Side-chain edits to a minibinder against ribosomal protein bS6

The starting design is a helical minibinder of 79 residues that lays its first helix across the β-sheet of its target, small ribosomal subunit protein bS6 from Chloroflexota.

Target sequence: MHKYELVCIIHPDLDEVAFNDSVEKIQGWIKELNGEVEKTDVWGRRRLAYPIKKQREGQYVLFTTSLPPTSVVGLEQNLRFLEPLMRHMITAVD

Starting design: SRRAILAAVLRFVDDDLAADAARLVFREFAKGRLSKRALRRLARRIVRKVAKNHPEYFESEEQLEETEEEFAEDLAAVQ

Co-folded model of the target and the binder:
Amino acid sequence: MHKYELVCIIHPDLDEVAFNDSVEKIQGWIKELNGEVEKTDVWGRRRLAYPIKKQREGQYVLFTTSLPPTSVVGLEQNLRFLEPLMRHMITAVD
Amino acid sequence: SRRAILAAVLRFVDDDLAADAARLVFREFAKGRLSKRALRRLARRIVRKVAKNHPEYFESEEQLEETEEEFAEDLAAVQ
Repeated sequence: MHKYELVCIIHPDLDEVAFNDSVEKIQGWIKELNGEVEKTDVWGRRRLAYPIKKQREGQYVLFTTSLPPTSVVGLEQNLRFLEPLMRHMITAVD
Repeated sequence: SRRAILAAVLRFVDDDLAADAARLVFREFAKGRLSKRALRRLARRIVRKVAKNHPEYFESEEQLEETEEEFAEDLAAVQ
């Protein structure tokens, strides 16, 4: 088990219900991969440096999580299927 | 802060390059406080790699240079 920080940028046009569904889906994938979600921090809407998927903004969420290092590839694969997810980044925490 | 750096990087860098860019920023910041010139060089290095992999994101050299300066300013603010 290693500690990771996953930062996600989610489509700005999702209403609260759809946004929460996306967050819960990510949390579920982490748990399915034998991980734990320690904290979920919604940072809110932020401007992007250039348009991504024709959007100049996105909704930022930080997941502080623990999961086996061998599960990271599976999590990244699952994230590709989340349609509203514009960008993500997974980094190990020292 | 680590979280501030992650947020700044992901604003400018695609997910295929973002983790490497973040690690580079963490490494450079660990060496000490960077000058404005050093921050511009770091930002340029990272943004130019994005532009090489995704030339469609940038319509002109002027836009690219503006993006580099904006990223350098964001890095300065989180340093």

All structures and binding effects described here are computed predictions, and none is measured. Binder L6 and L10 rest on a nonpolar patch around target V7 and M89, while binder R2 and R3 form salt bridges with target E5 and D41. Binder residues 11 to 15 meet target R87, H88 and the stretch from R47 to Y50. Binder Y57 and F58 also lie against target Y50. Each step edits the working design, meaning the best variant so far.

1. The edits are R3W and A19L. In the first helix, binder R3 pairs with target D41 and lies on W43 and L62, while in the second, binder A19 grazes target M89, I90 and T91. Through these edits, predicted affinity falls, and neither is kept. The variant cannot be placed reliably on the target. Loss of the salt bridge may contribute, but the two effects are not separated.

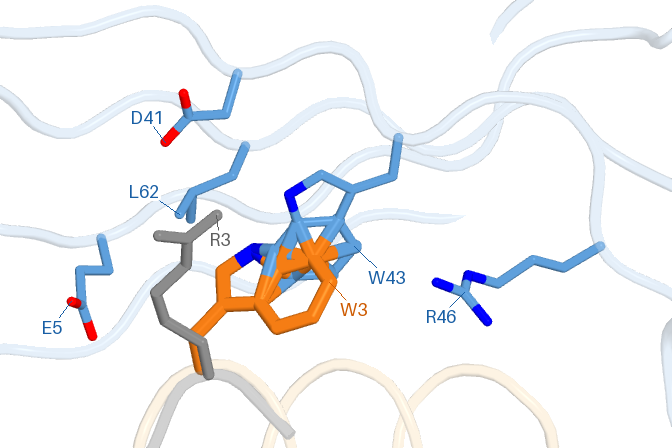
Close-up of R3W, with the old side chain in gray, the new one in orange, and target E5, D41, W43, R46 and L62 in blue. Throughout, dashed lines are the polar contacts of just the one model drawn; the discussion ignores those that don't recur across predictions.

2. R11L replaces an arginine late in the first helix that lies along target R47 and L48 and hydrogen bonds to the backbones of R47 and A49. With R11L, the binder is predicted to grip the target worse, so the starting design stays. No dependable binding geometry emerges. A branched, nonpolar side chain may be a poor substitute for a long, charged one beside this target loop.

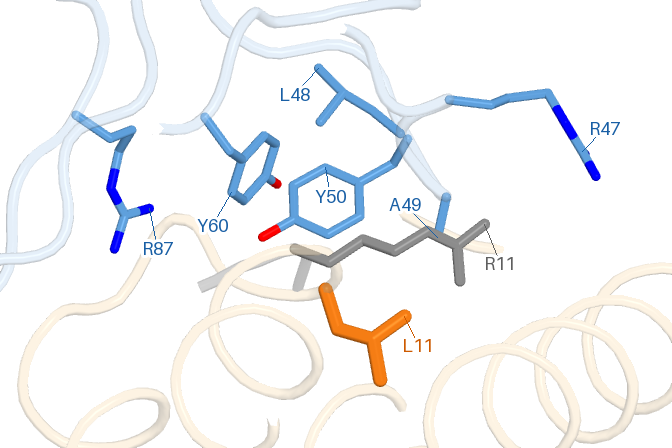
R11L beside target R47, L48, A49 and Y50.

3. F12Q and F58R replace two aromatic residues. Binder F12 rests on target A49 and bonds through its backbone to Y50, which binder F58 also touches. The modelled interface is likely far worse than that of the working design, and both edits are dropped. The new contacts are uncertain. Polar side chains probably cover this target loop less well than the rings, though neither edit can be blamed individually.

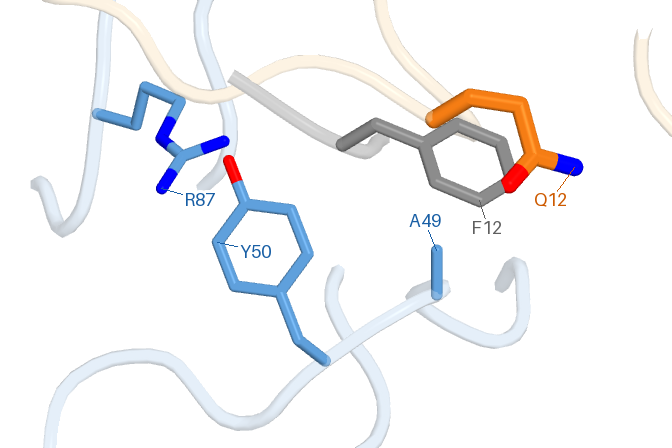
F12Q with target A49, Y50 and R87.

4. L10I alters a central binder leucine that contacts target V7, I9, R87, H88 and M89 and makes a backbone hydrogen bond to R87. With the binder modified in this way, its computed affinity rises, and L10I enters the working design. Isoleucine retains all these contacts and adds target Y60. Branching closer to the backbone appears to fit the same nonpolar volume more snugly against the sheet.

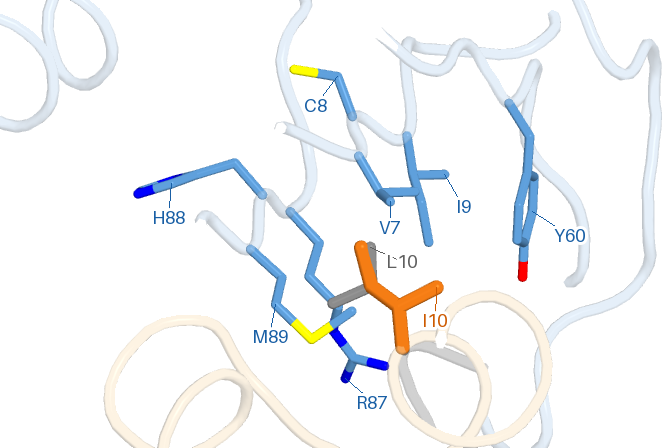
L10I among target V7, I9, Y60, R87, H88 and M89.

5. D15R reverses a charge in the loop after the first helix, where binder D15 touches target R87 and hydrogen bonds to both the backbone and side chain of H88. With D15R, the predicted grip is weaker, and aspartate stays. The arginine still contacts target H88 but lies near the positive R80, and binder D14 loses its salt bridge to target R87. Loss of the aspartate's hydrogen bonding is a likely cause, perhaps compounded by repulsion.

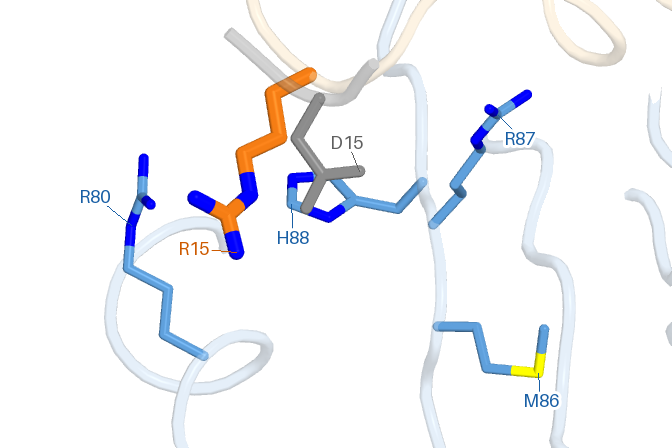
D15R near target R80, M86, R87 and H88.

6. A18D and Y57R introduce two charges. Binder A18, in the second helix, sits against target M89, and binder Y57, in a loop, leans on target Y50. The predicted interface is likely poorer than that of the working design, so the pair is set aside. There is no trustworthy placement to inspect. A carboxylate against methionine could be costly, but the arginine may also contribute.

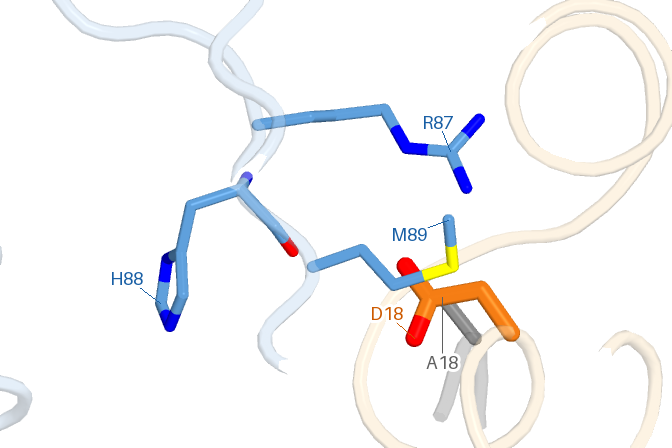
A18D with target R87, H88 and M89.

7. A19N puts an amide where the binder's alanine only brushes target M89, I90 and T91. Through this edit, expected affinity drops, and the working design is unchanged. Asparagine gains a hydrogen bond to the backbone of target I90, but binder R11 loses its packing on target A49 and its backbone bond to R87. The larger side chain may shift the binder at the expense of contacts elsewhere.

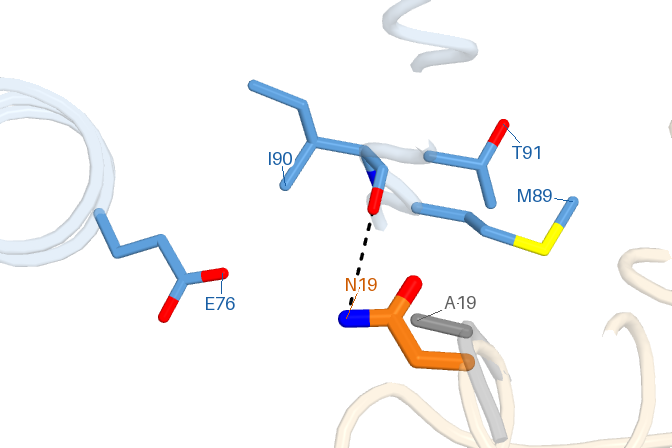
A19N beside target E76, M89, I90 and T91.

8. R11L is now made in the design carrying I10. Here binder R11 contacts target R47, L48 and A49, with hydrogen bonds to R47, A49 and R87. With R11L, this binder is modelled to hold the target far less well, and the edit is discarded. Its position on the target is again unresolved. Two losses in different backgrounds suggest that leucine lacks the reach or polarity that suits this site.

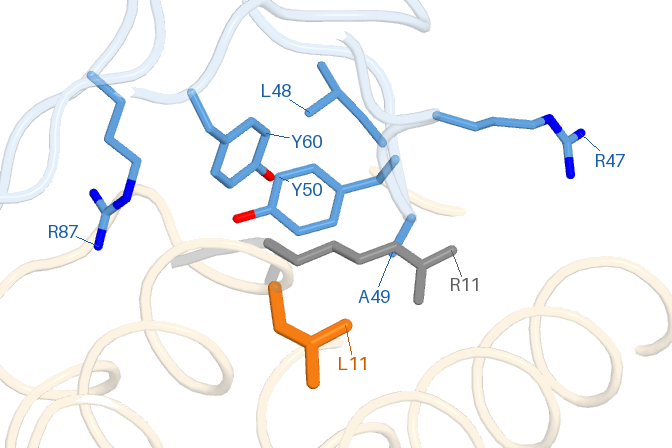
R11L with target R47, L48, A49, Y60 and R87.

9. D15L replaces the binder aspartate that touches target R87 and bonds to H88 with a nonpolar residue of similar shape. The computed interface is likely worse than that of the working design, which keeps D15. No reliable arrangement of the complex is found. A leucine side chain cannot hydrogen bond, so shape alone seems insufficient here.

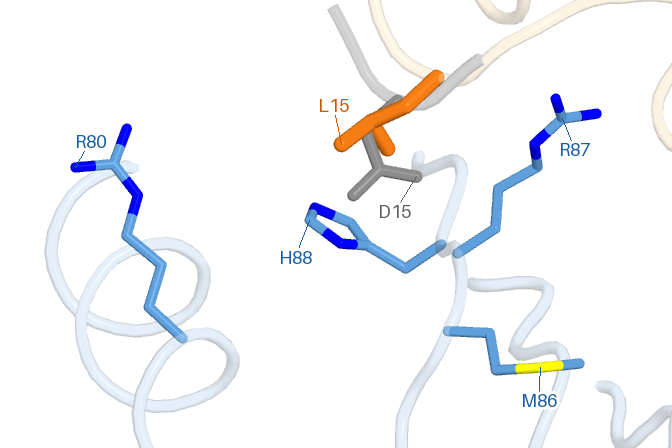
D15L near target R80, M86, R87 and H88.

10. R11K and Y57V are made together. Binder R11 lies along target R47 to A49 and bonds to the R47 backbone, while binder Y57 rests on target Y50. Through this pair, predicted affinity rises greatly, and both edits are carried forward. Lysine gives up target R47 but keeps the packing on L48 and A49 and the backbone bonds to A49 and R87. Valine still touches target Y50. The bond to target R47 thus appears dispensable, but the contacts do not explain the gain, and neither edit can be credited alone.

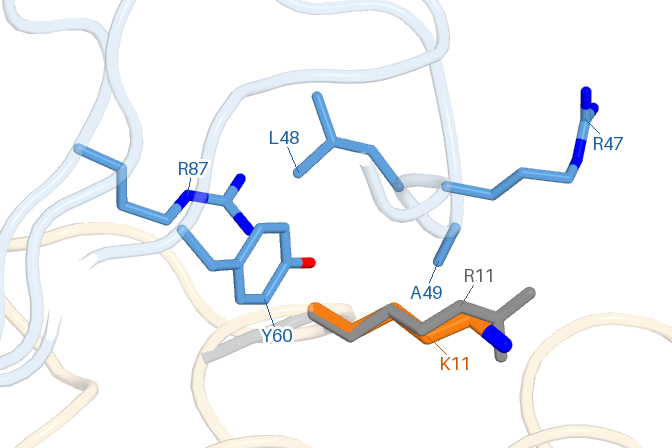
R11K beside target R47, L48, A49 and R87.

11. D15F places an aromatic ring where binder D15 meets target R87 and hydrogen bonds to H88. With D15F, the expected grip is much weaker, and the edit is not retained. Phenylalanine makes no lasting contact with the target. Since arginine and leucine also fare worse, the position probably depends on a small, negatively charged hydrogen bond acceptor.

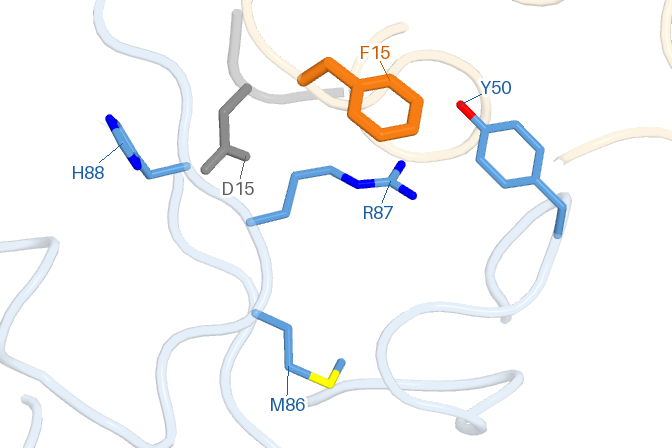
D15F with target Y50, M86, R87 and H88.

12. A19L, this time alone, enlarges the binder alanine that skims target M89, I90 and T91. The modelled interface is likely far poorer than that of the working design, so alanine remains. Leucine settles against target T91, but binder K11 no longer packs against target A49, nor binder D15 against target H88. As with asparagine, added bulk seems to nudge the binder away from its other contacts.

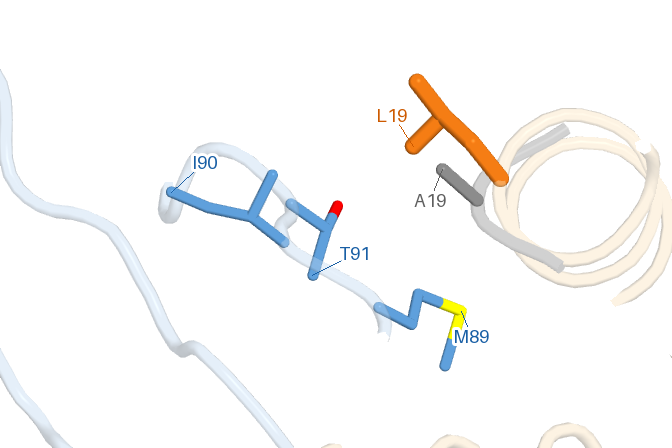
A19L beside target M89, I90 and T91.

13. V47M changes a valine in the binder's third helix that has no persistent contact with the target. With this modification, computed affinity increases, and M47 joins the working design. The methionine just reaches target Y50. Its longer, flexible side chain may fill space near that ring or improve the binder's own packing, although so light a contact is an incomplete explanation.

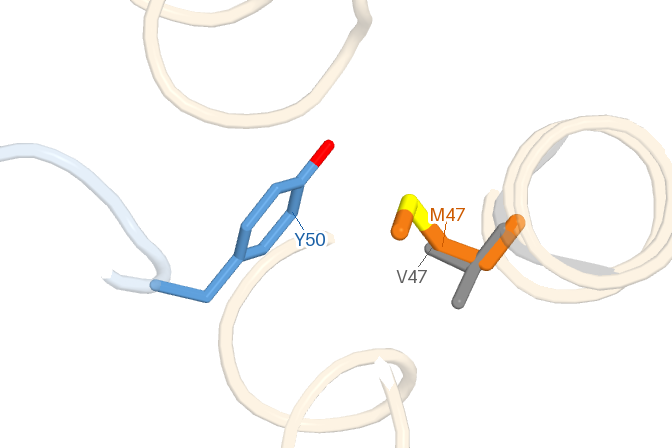
V47M with target Y50.

14. L6P falls within the first helix, where binder L6 lies on target E5, V7 and M89. With L6P, the binder is predicted to grip far worse, and leucine is kept. The complex has no well-defined geometry. Proline lacks the backbone amide hydrogen that a helix uses, so it probably distorts the main binding helix as well as removing nonpolar contact.

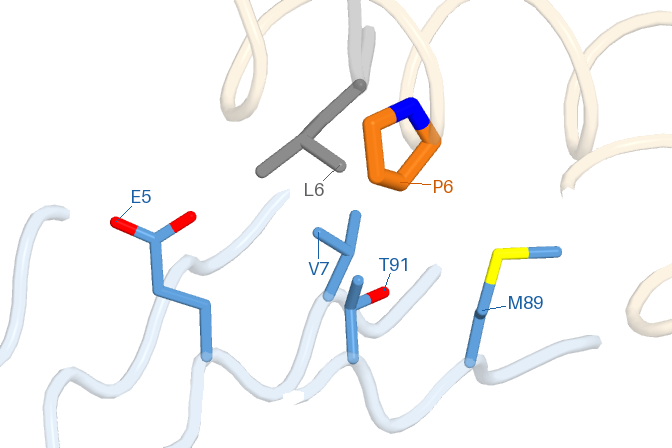
L6P near target E5, V7, M89 and T91.

15. L6Y and I10V alter neighboring turns of that helix. Binder L6 covers target E5, V7 and M89, and binder I10 covers target V7, I9, Y60 and R87 to M89. The predicted interface is likely much worse than that of the working design, and neither edit is adopted. Tyrosine hydrogen bonds to target E5 and T91, while binder R2 loses its contacts with target T91, A92 and V93. Valine no longer packs against target R87 or H88. Tyrosine may displace binder R2 and valine may underfill its site, but their shares of the loss are unknown.

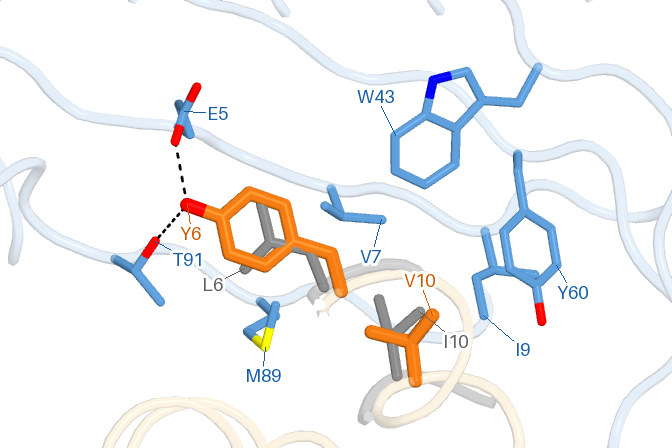
I10V and L6Y among target E5, V7, I9, Y60, M89 and T91.

16. I10N puts a polar side chain in place of the binder isoleucine seated among target V7, I9, Y60, R87, H88 and M89. Through this edit, expected affinity falls steeply, and isoleucine stays. Asparagine packs only against target V7 and makes a backbone hydrogen bond to Y60, while binder R2, K11 and D14 each lose hydrogen bonding to the target. An amide is probably a poor match for this largely nonpolar patch.

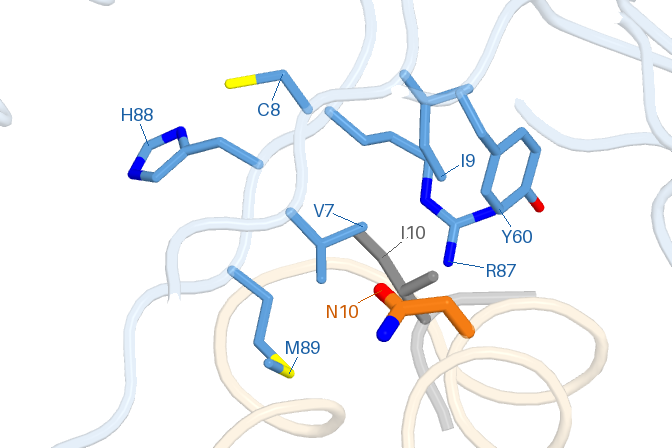
I10N among target V7, I9, Y60, R87, H88 and M89.

17. The edits are D14P and K49R. Binder D14, in the loop after the first helix, hydrogen bonds to target Y50 and pairs with R87, whereas binder K49, in the third helix, has no regular partner on the target. With both edits, the predicted grip is about the same, and the working design is left as it is. Proline only grazes target Y50 and R87, and the new arginine makes no sustained contact. The bonds of binder D14 may matter little, or their loss may be offset by a stiffer loop or by K49R.

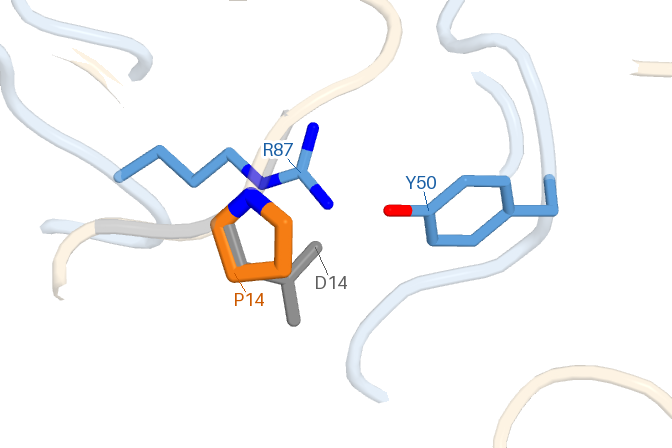
D14P with target Y50 and R87.

The best design overall carries L10I, R11K, V47M and Y57V. It is predicted to bind far better than the starting design, and its interface is modelled with confidence.

Final design: SRRAILAAVIKFVDDDLAADAARLVFREFAKGRLSKRALRRLARRIMRKVAKNHPEVFESEEQLEETEEEFAEDLAAVQ

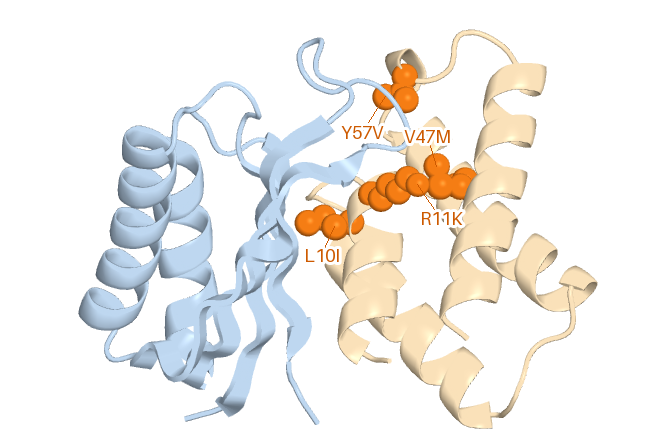
The whole final complex, with the target in pale blue, the binder in pale orange, and side chains that differ from the start as orange spheres.

For this target, the predictions favor an unbroken first helix that presents aliphatic side chains to the patch formed by target V7, I9, Y60 and M89. Leucine at binder position 6 and isoleucine at 10 do best among those tried. Proline at 6, asparagine at 10 and the combination of L6Y with I10V are strongly disfavored.

Around that patch, they favor aspartate at binder position 15, bonded to target H88, over positive or nonpolar replacements. Binder position 19 is best kept small, since larger residues gain a local contact while others are lost. Binder position 11 suits a long, positive side chain rather than leucine, with lysine doing best when accompanied by V57, and methionine is preferred to valine at binder position 47, near target Y50. The favored interface also keeps binder R2 and R3 opposite target E5 and D41, binder A18 against target M89, and binder F12 and F58 at target A49 and Y50, although none of these binder residues is tested alone.